# A minibinder against a bacterial gamma carbonic anhydrase family protein

An arginine stands out at this site on the target, a bacterial gamma carbonic anhydrase family protein. Projecting from a helix, it offers a charged tip for polar partners and a long stem for nonpolar ones.

Target sequence: MGAIGPDVILNKPAYVHESAWLYGKVRVEEGASIWINAVARAEHQEIVIGAYSNIQDFAMLHIGDRTPTIIGSHCSITHHCTIHGCTIGDNCLIGINATIMDGCVIGENSIIGGHTFLKEGTIIPPNSIVTGVPGKVTRTQNNFVRNRINAYMYFRNAIAYRGGDFRDWAKENMPAELMAEMQRLSGLVGE

Starting binder, 63 residues: SDKDEINFFAALIEVVFKYRRDGSGSLSIDEIRDEAKTVLKEKFGIDDDIDDEDVEIVLNSFF

Backbone model:
């Protein structure tokens, strides 16, 4: 069983799983979701989880000595990530088991590939794909649509979980709804 | 281009959800790539190769 400490601010999140541990100055914005066994601790500095972002299973969020942890809107912080004292722009995806260290800045619409390690102070431009240990930019690409689709899937799942439905992604109309959302998002590119 | 990237992603999604919905067995990168290439050609008129790294990145970012 998790807990939510007295300094945490919940601003209408879509779902906070009961097993999550949130302590210190943590703010969870509208439509965000916190998944199974996720941890966020901000004993000094702050942690901000932006609107419609998802903090997936076993993700660990902590602050740096001099750096807060700021996550923008519509981000996916995927399974087993370590997010430690960094700033992540809007519409980013942090791949499975990636580690992002103090002082890193990740520009919007970026993908950090699975198992990537970003060493302290790494600056990633917007629209990047990053892989490796240590992480390096391997391609420039606007990932807005694909990253927003992942955030959309998790937002749907958050609402479904809240209503006791653990099988939303198996529904027959899911592919058609994803295609419709992709079309809608494609109209927003460049705004 | 951004439009090609969106169509490429749509083709991959269609293939992944087809296999998951039908309950068929495991998917290899080669199987996903080849079927997505077919979807890309048939639905979008794009006769182009699909990079295995892109398939891997997409698969690692979903679920």
């Amino acid at each position: 069983m998790g807990a939510i400490g007295p300094d945490v601010i919940l601003n209408k999140p879509a779902y906070v799983h009961e097993s999550a541990w949130l302590y210190g100055k943590v703010r969870v914005e509208e439509g965000a979701s916190i998944w199974i066994n996720a941890v966020a601790r901000a004993e000094h500095q702050e942690i901000v989880i932006g609107a419609y972002s998802n903090i997936q299973d076993f993700a660990m969020l902590h602050i740096g000595d001099r750096t807060p942890t700021i996550i923008g809107s519509h981000c996916s912080i995927t399974h087993h990530c370590t997010i430690h004292g960094c700033t992540i722009g809007d519409n980013c995806l942090i791949g499975i088991n990636a580690t992002i260290m103090d002082g890193c800045v990740i520009g919007e619409n970026s993908i950090i590939g699975g198992h990537t390690f970003l060493k302290e102070g790494t600056i990633i431009p917007p629209n990047s794909i990053v892989t490796g240990v240590p992480g390096k930019v391997t391609r420039t690409q606007n990932n807005f649509v694909r990253n927003r689709i992942n955030a959309y899937m998790y937002f749907r799942n958050a609402i479904a979980y809240r209503g006791g439905d653990f099988r939303d992604w198996a529904k027959e109309n899911m592919p058609a709804e994803l295609m419709a959302e992709m079309q809608r998002l494609s109209g927003l590119v460049g705004e | 281009s951004d439009k090609d990237e969106i169509n490429f992603f749509a083709a991959l999604i269609e293939v992944v959800f087809k296999y998951r919905r039908d309950g068929s067995g495991s998917l290899s990168i080669d199987e996903i790539r080849d079927e997505a290439k077919t979807v890309l050609k048939e639905k979008f008129g794009i006769d182009d190769d699909i990079d295995d790294e892109d398939v891997e990145i997409v698969l690692n970012s979903f679920f």

All structures and binding changes here were computed, not measured. Each step mutated the running best binder, and mutations were carried forward only where stated.

## Around the target's R139 and R146

Step 1 made D54W in binder helix 3, where the aspartate formed a salt bridge with target R139. The predicted effect on binding was negative. No reliable pose emerged, but losing the charge pair was a likely cost.

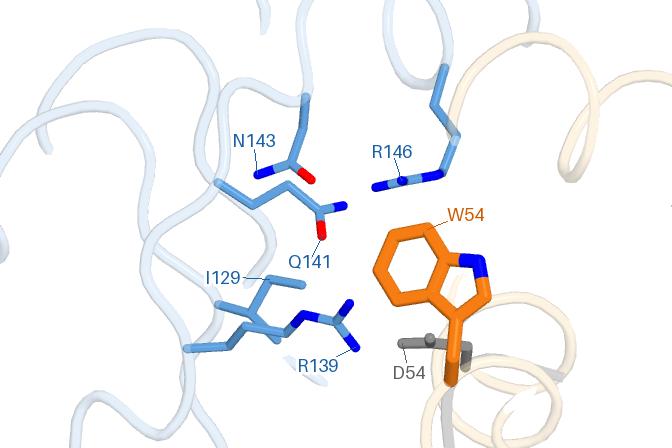
D54W near target R139 and R146, with the old side chain gray, the new one orange and target residues blue. In every panel, a dashed line is a polar contact in that particular model; the text follows the consensus of the predictions, so the two can differ.

Step 2 combined F9Y and A10V in helix 1. F9 had rested against target R146, I149 and M182, and A10 against M179 and M182. Due to the pair, the modelled interaction was undermined. The binder's placement was uncertain; either enlarged side chain may have crowded this surface.

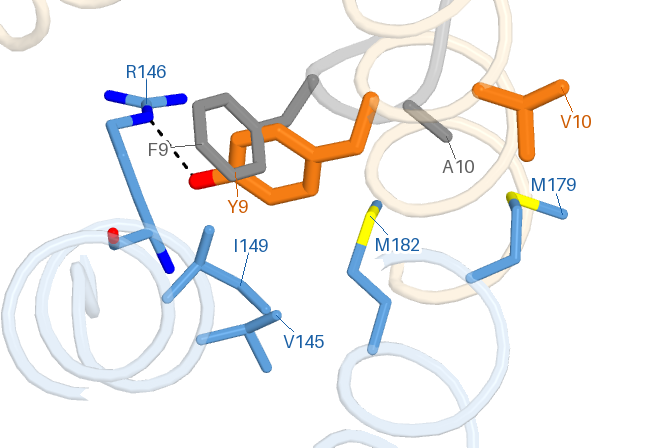
F9Y and A10V beside target R146, I149, M179 and M182.

Step 3 paired E5N with E53L. E5 had touched target Q141 and formed a salt bridge with R146, while E53 only grazed R139. The pair vs. the running best: predicted stronger, and both were kept. N5 hydrogen-bonded to target Q141, R146 and the N142 backbone, L53 brushed the target's strands, and binder D51 gained a salt bridge with R139. The hydrogen bonds or the reduced crowding of acidic groups may have helped, though neither mutation was tested alone.

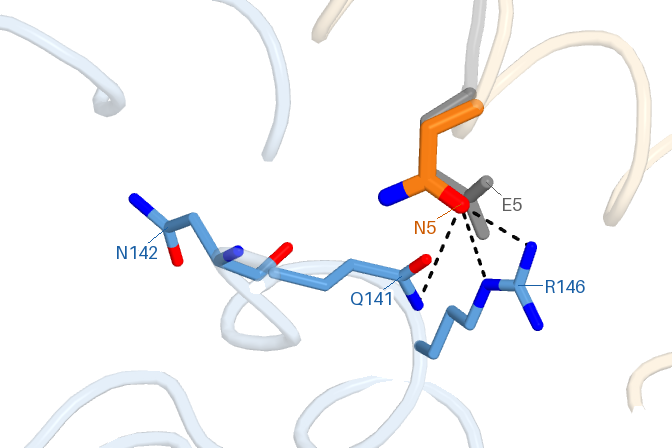
E5N beside target Q141, N142 and R146.

## The helix 1 phenylalanine and the C-terminal segment

Step 4 made F9W, enlarging the ring that lay against target R146, I149 and M182. With F9W in place, the binder was predicted to bind far worse. It could not be placed reliably, perhaps because the indole was too large for the space.

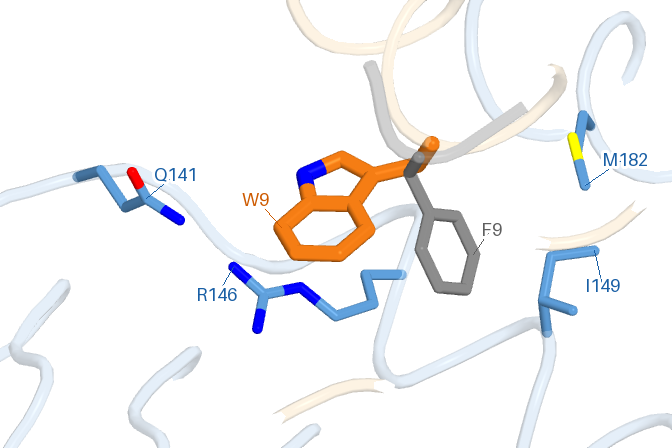
F9W among target R146, I149 and M182.

Step 5 combined L53Y and F63L. L53 had skimmed target I129, T131, T138 and R139. The terminal F63 had leaned on target M153 and W169, its backbone hydrogen-bonded to N150 and Y154. The computed effect on binding was negative. Without a dependable pose, the cost could not be traced to particular contacts.

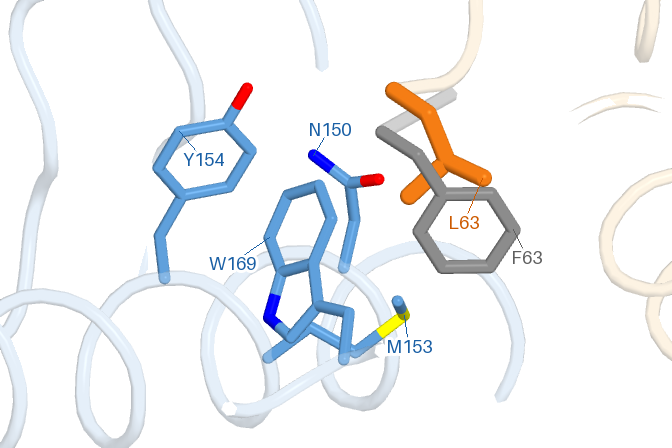
F63L near target N150, M153, Y154 and W169.

Step 6 made D54E and F63N. D54 had paired with target R139 and R146, and F63 had covered M153 and W169. Due to these mutations, the predicted interaction was undermined. E54 kept both salt bridges, whereas N63 left the ring's site and made a backbone hydrogen bond to target H79. Lost nonpolar contact seemed the likelier cause.

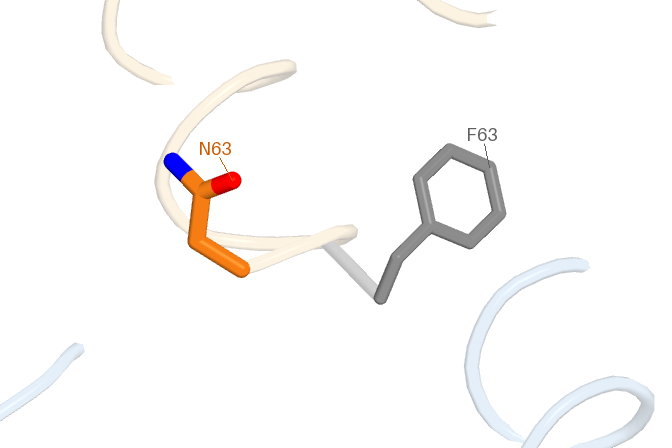
F63N, with the old binder laid onto the new pose.

Step 7 joined F9Y with F62D. F9 had sat against target R146, I149 and M182, and F62, in the binder's tail, against L93, I111, R146 and N150. The pair vs. the running best: far weaker in the prediction. No trustworthy pose resulted; altering both rings probably disturbed the packing around R146.

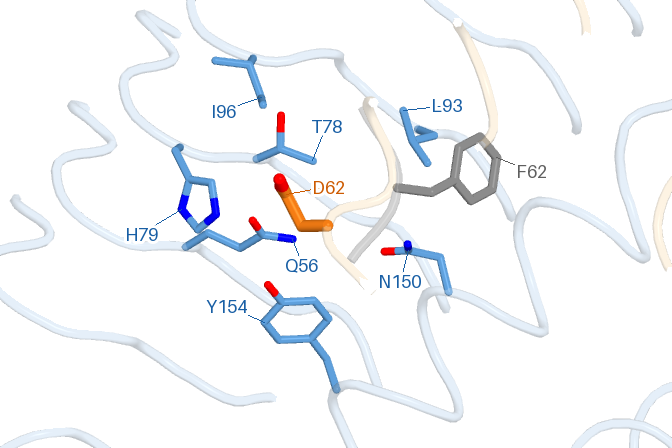
F62D near target H79, L93, I96 and N150.

Step 8 tried F63Q alone, replacing the ring on target M153 and W169. With F63Q in place, the binder was expected to bind worse. Q63 only skirted target H79, I96 and Y154, and binder F62 shifted from L93 and I111 to M153. The terminal ring therefore appeared to help position its neighbour.

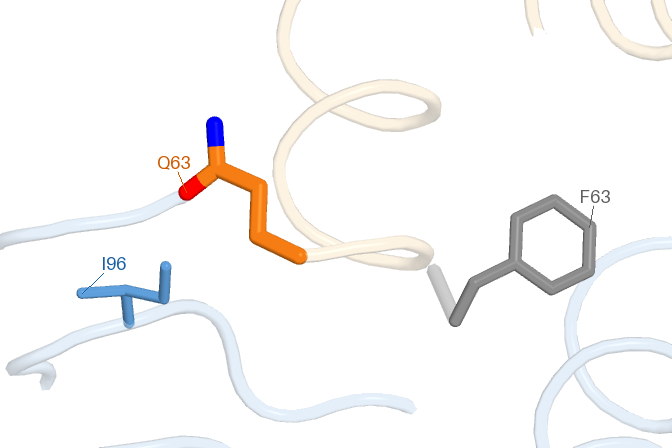
F63Q near target I96, with the old binder laid onto the new pose.

Step 9 combined F9M and D54E, changing the ring against target R146, I149 and M182 and the acid paired with R139 and R146. The predicted effect on binding was strongly negative. The pose was unresolved. Since E54 had kept its salt bridges in step 6, suspicion fell on exchanging a rigid ring for flexible methionine.

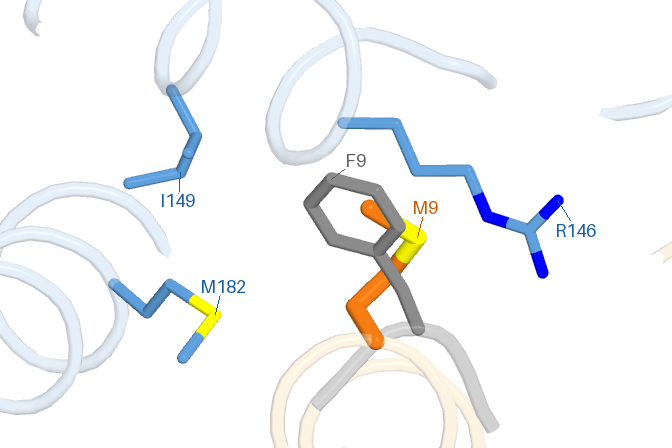
F9M beside target R146, I149 and M182.

Step 10 made N60D and F63Q. N60 had lightly touched target I96, while F63 lay on M153 and W169. Due to the pair, the computed interaction was undermined. D60 grazed target I96 and G114, the Q63 backbone bonded to H79, and binder F62 again left L93 and I111. The added acid evidently did not make up for the missing ring.

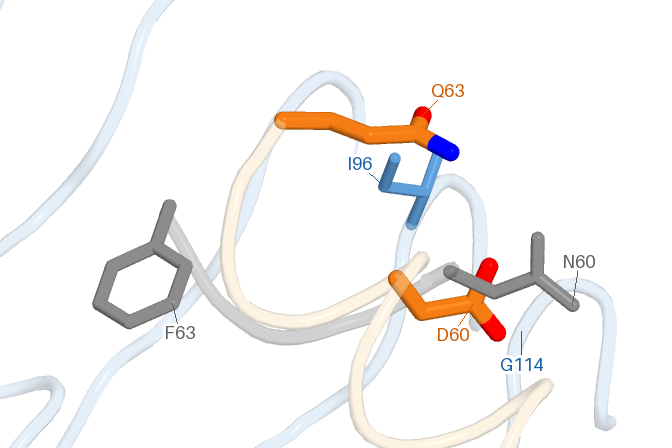
F63Q and N60D near target I96 and G114, with the old binder laid onto the new pose.

Step 11 isolated L53Y, where leucine had loosely met target I129, T131, T138 and R139. L53Y vs. the running best: predicted weaker. Y53 gained a hydrogen bond to target T138, but binder F63 lost contact with W169. Accommodating the larger side chain may have shifted the tail.

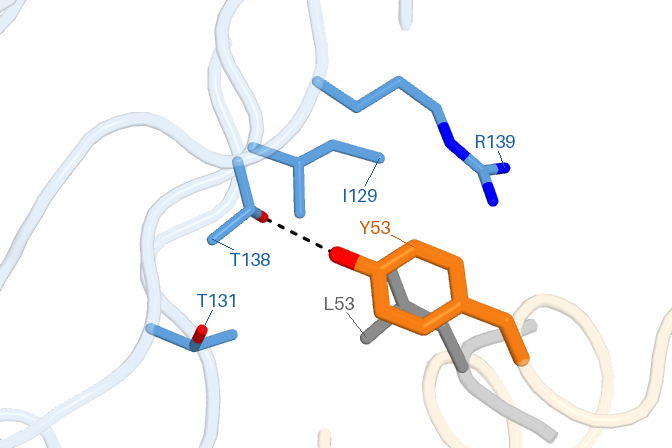
L53Y beside target I129, T131, T138 and R139.

## The methionine-rich face and the tail

Step 12 made I13V, trimming a helix 1 side chain that touched target M179. With I13V in place, the binder was predicted to bind far better, and the mutation was kept. V13 contacted both L178 and M179, while binder S61 reached target G95 and hydrogen-bonded to the I96 backbone. Removing one carbon may have let the whole binder settle more closely.

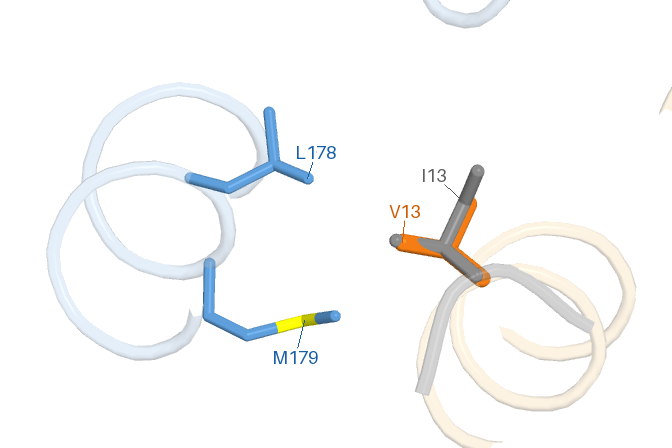
I13V beside target L178 and M179.

Step 13 tested F62D alone, removing the ring from target L93, I111, R146 and N150. The modelled effect on binding was strongly negative. D62 instead hydrogen-bonded to target H79, and binder N5 lost its bonds to N142 and R146. A small charged group presumably could not cover the leucine and isoleucine patch.

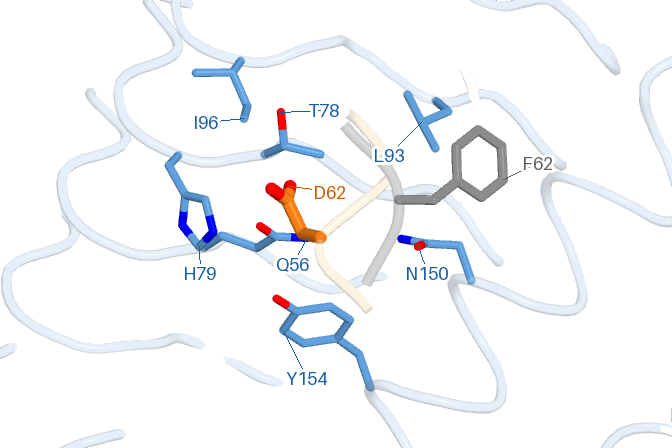
F62D with target H79, L93, I96 and N150.

Step 14 combined F8H and F17V. F8 had only brushed target R146, whereas F17 lay against M153, M174 and L178. Due to the pair, the predicted interaction was reinforced, and both were carried forward. H8 stayed peripheral and V17 met target P175. Binder V13 gained contact with M182, and binder R21 bonded to the W169 backbone. Less bulk at position 17 plausibly allowed a closer approach, although its contribution was not isolated.

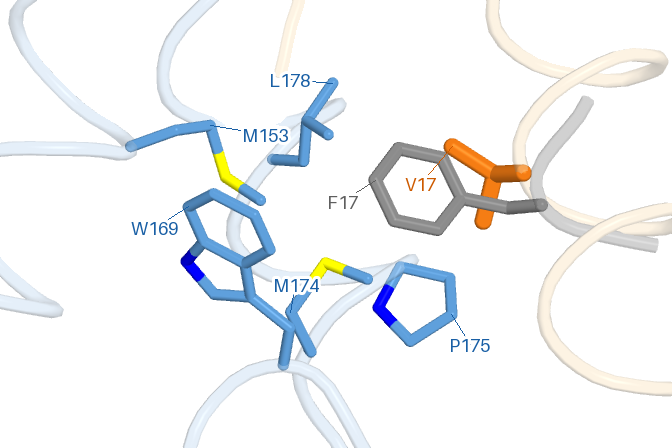
F17V among target M153, W169, M174, P175 and L178.

## From the target's R146 across to I111

Step 15 tried F9W on the updated binder, where F9 still met target R146, I149 and M182. F9W vs. the running best: computed to be far weaker. Again no reliable pose emerged, suggesting that trimming helix 1 elsewhere had made no room for tryptophan.

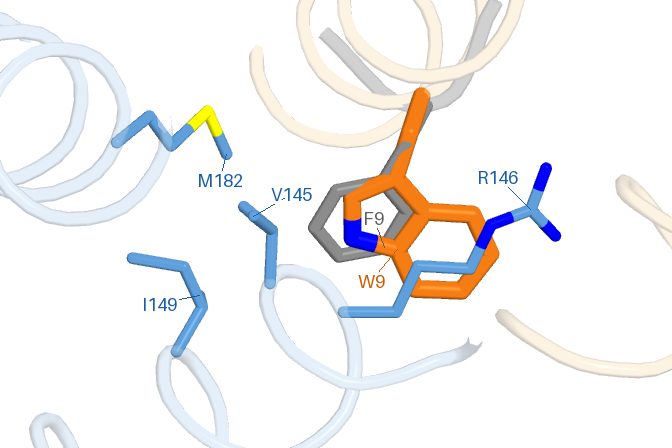
F9W beside target V145, R146, I149 and M182.

Step 16 paired N5Q with F62N. N5 had touched target Q141 and bonded to N142 and R146; F62 had covered L93, I111, R146 and N150. With both in place, the binder was expected to bind far worse. Its position was uncertain. Losing the ring could have sufficed, as in step 13, so the effect of the longer amide remained unknown.

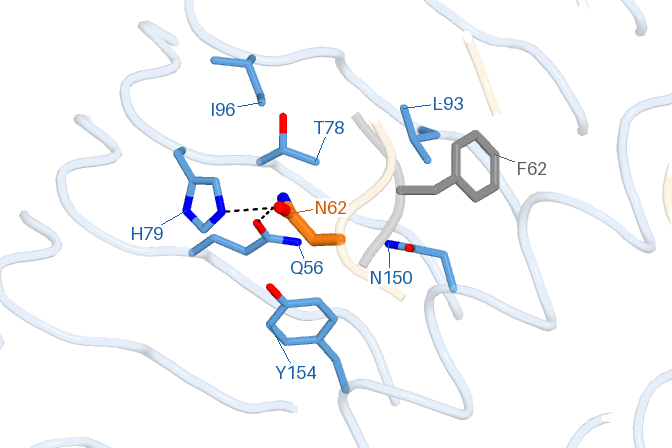
F62N near target H79, L93, I96 and N150.

Step 17 made F9E, putting an acid where the ring had met target R146, I149 and M182. The predicted effect on binding was strongly negative. No dependable pose was available, but any attraction to the arginine apparently failed to replace the nonpolar packing.

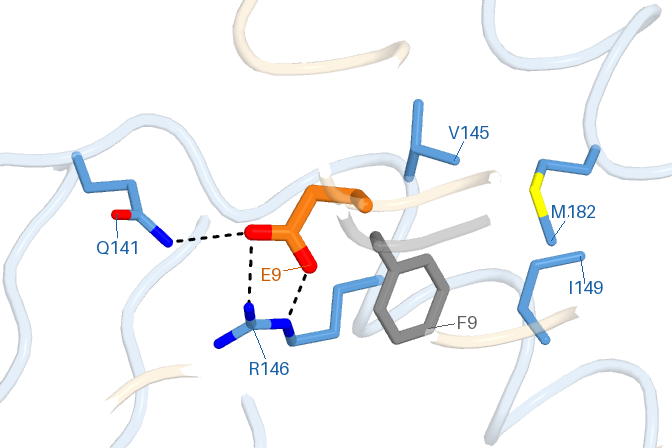
F9E among target V145, R146, I149 and M182.

Step 18 made I57S in helix 3, where isoleucine had rested on target I111. Due to I57S, the modelled interaction was undermined. S57 made no consistent contact, and binder D54 lost its salt bridge with target R139. Serine was probably too short and polar to hold this helix against the strands.

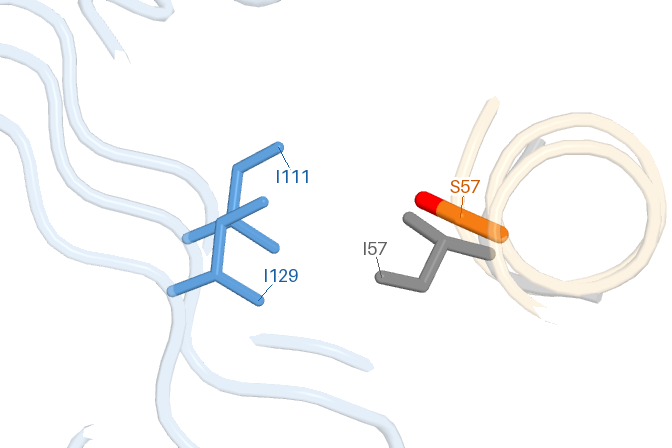
I57S beside target I111 and I129.

## The whole interface

The best design came from step 14 and carried E5N, F8H, I13V, F17V and E53L. It was predicted to bind far better than the start, with a confidently modelled interface.

Final binder: SDKDNINHFAALVEVVVKYRRDGSGSLSIDEIRDEAKTVLKEKFGIDDDIDDLDVEIVLNSFF

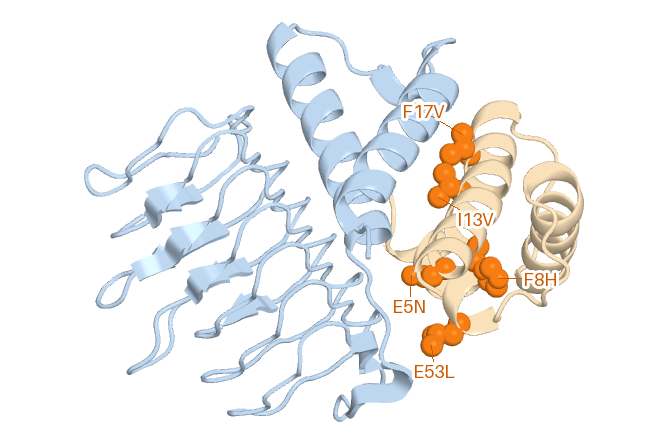
The final complex, with the target pale blue, the binder pale orange and side chains that differ from the start as orange spheres.

The predictions favored phenylalanine at binder positions 9, 62 and 63: F9 against target R146, I149 and M182, F62 over L93 and I111, and F63 on M153 and W169. Every variant replacing one of them fared worse, with large losses for tryptophan or glutamate at 9 and aspartate at 62. Along the target's P175 to M182 stretch, they favored compact nonpolar residues: valine at 13 and, less certainly, valine at 17 and alanine at 10.

Around that core, the favored design placed asparagine at 5 to hydrogen-bond with target N142 and R146, aspartates at 51 and 54 to meet R139, and leucine at 53 and isoleucine at 57 against the strands. The predictions argued against bulky aromatics at 53 or 54, and against polar replacements for I57 or the two tail rings.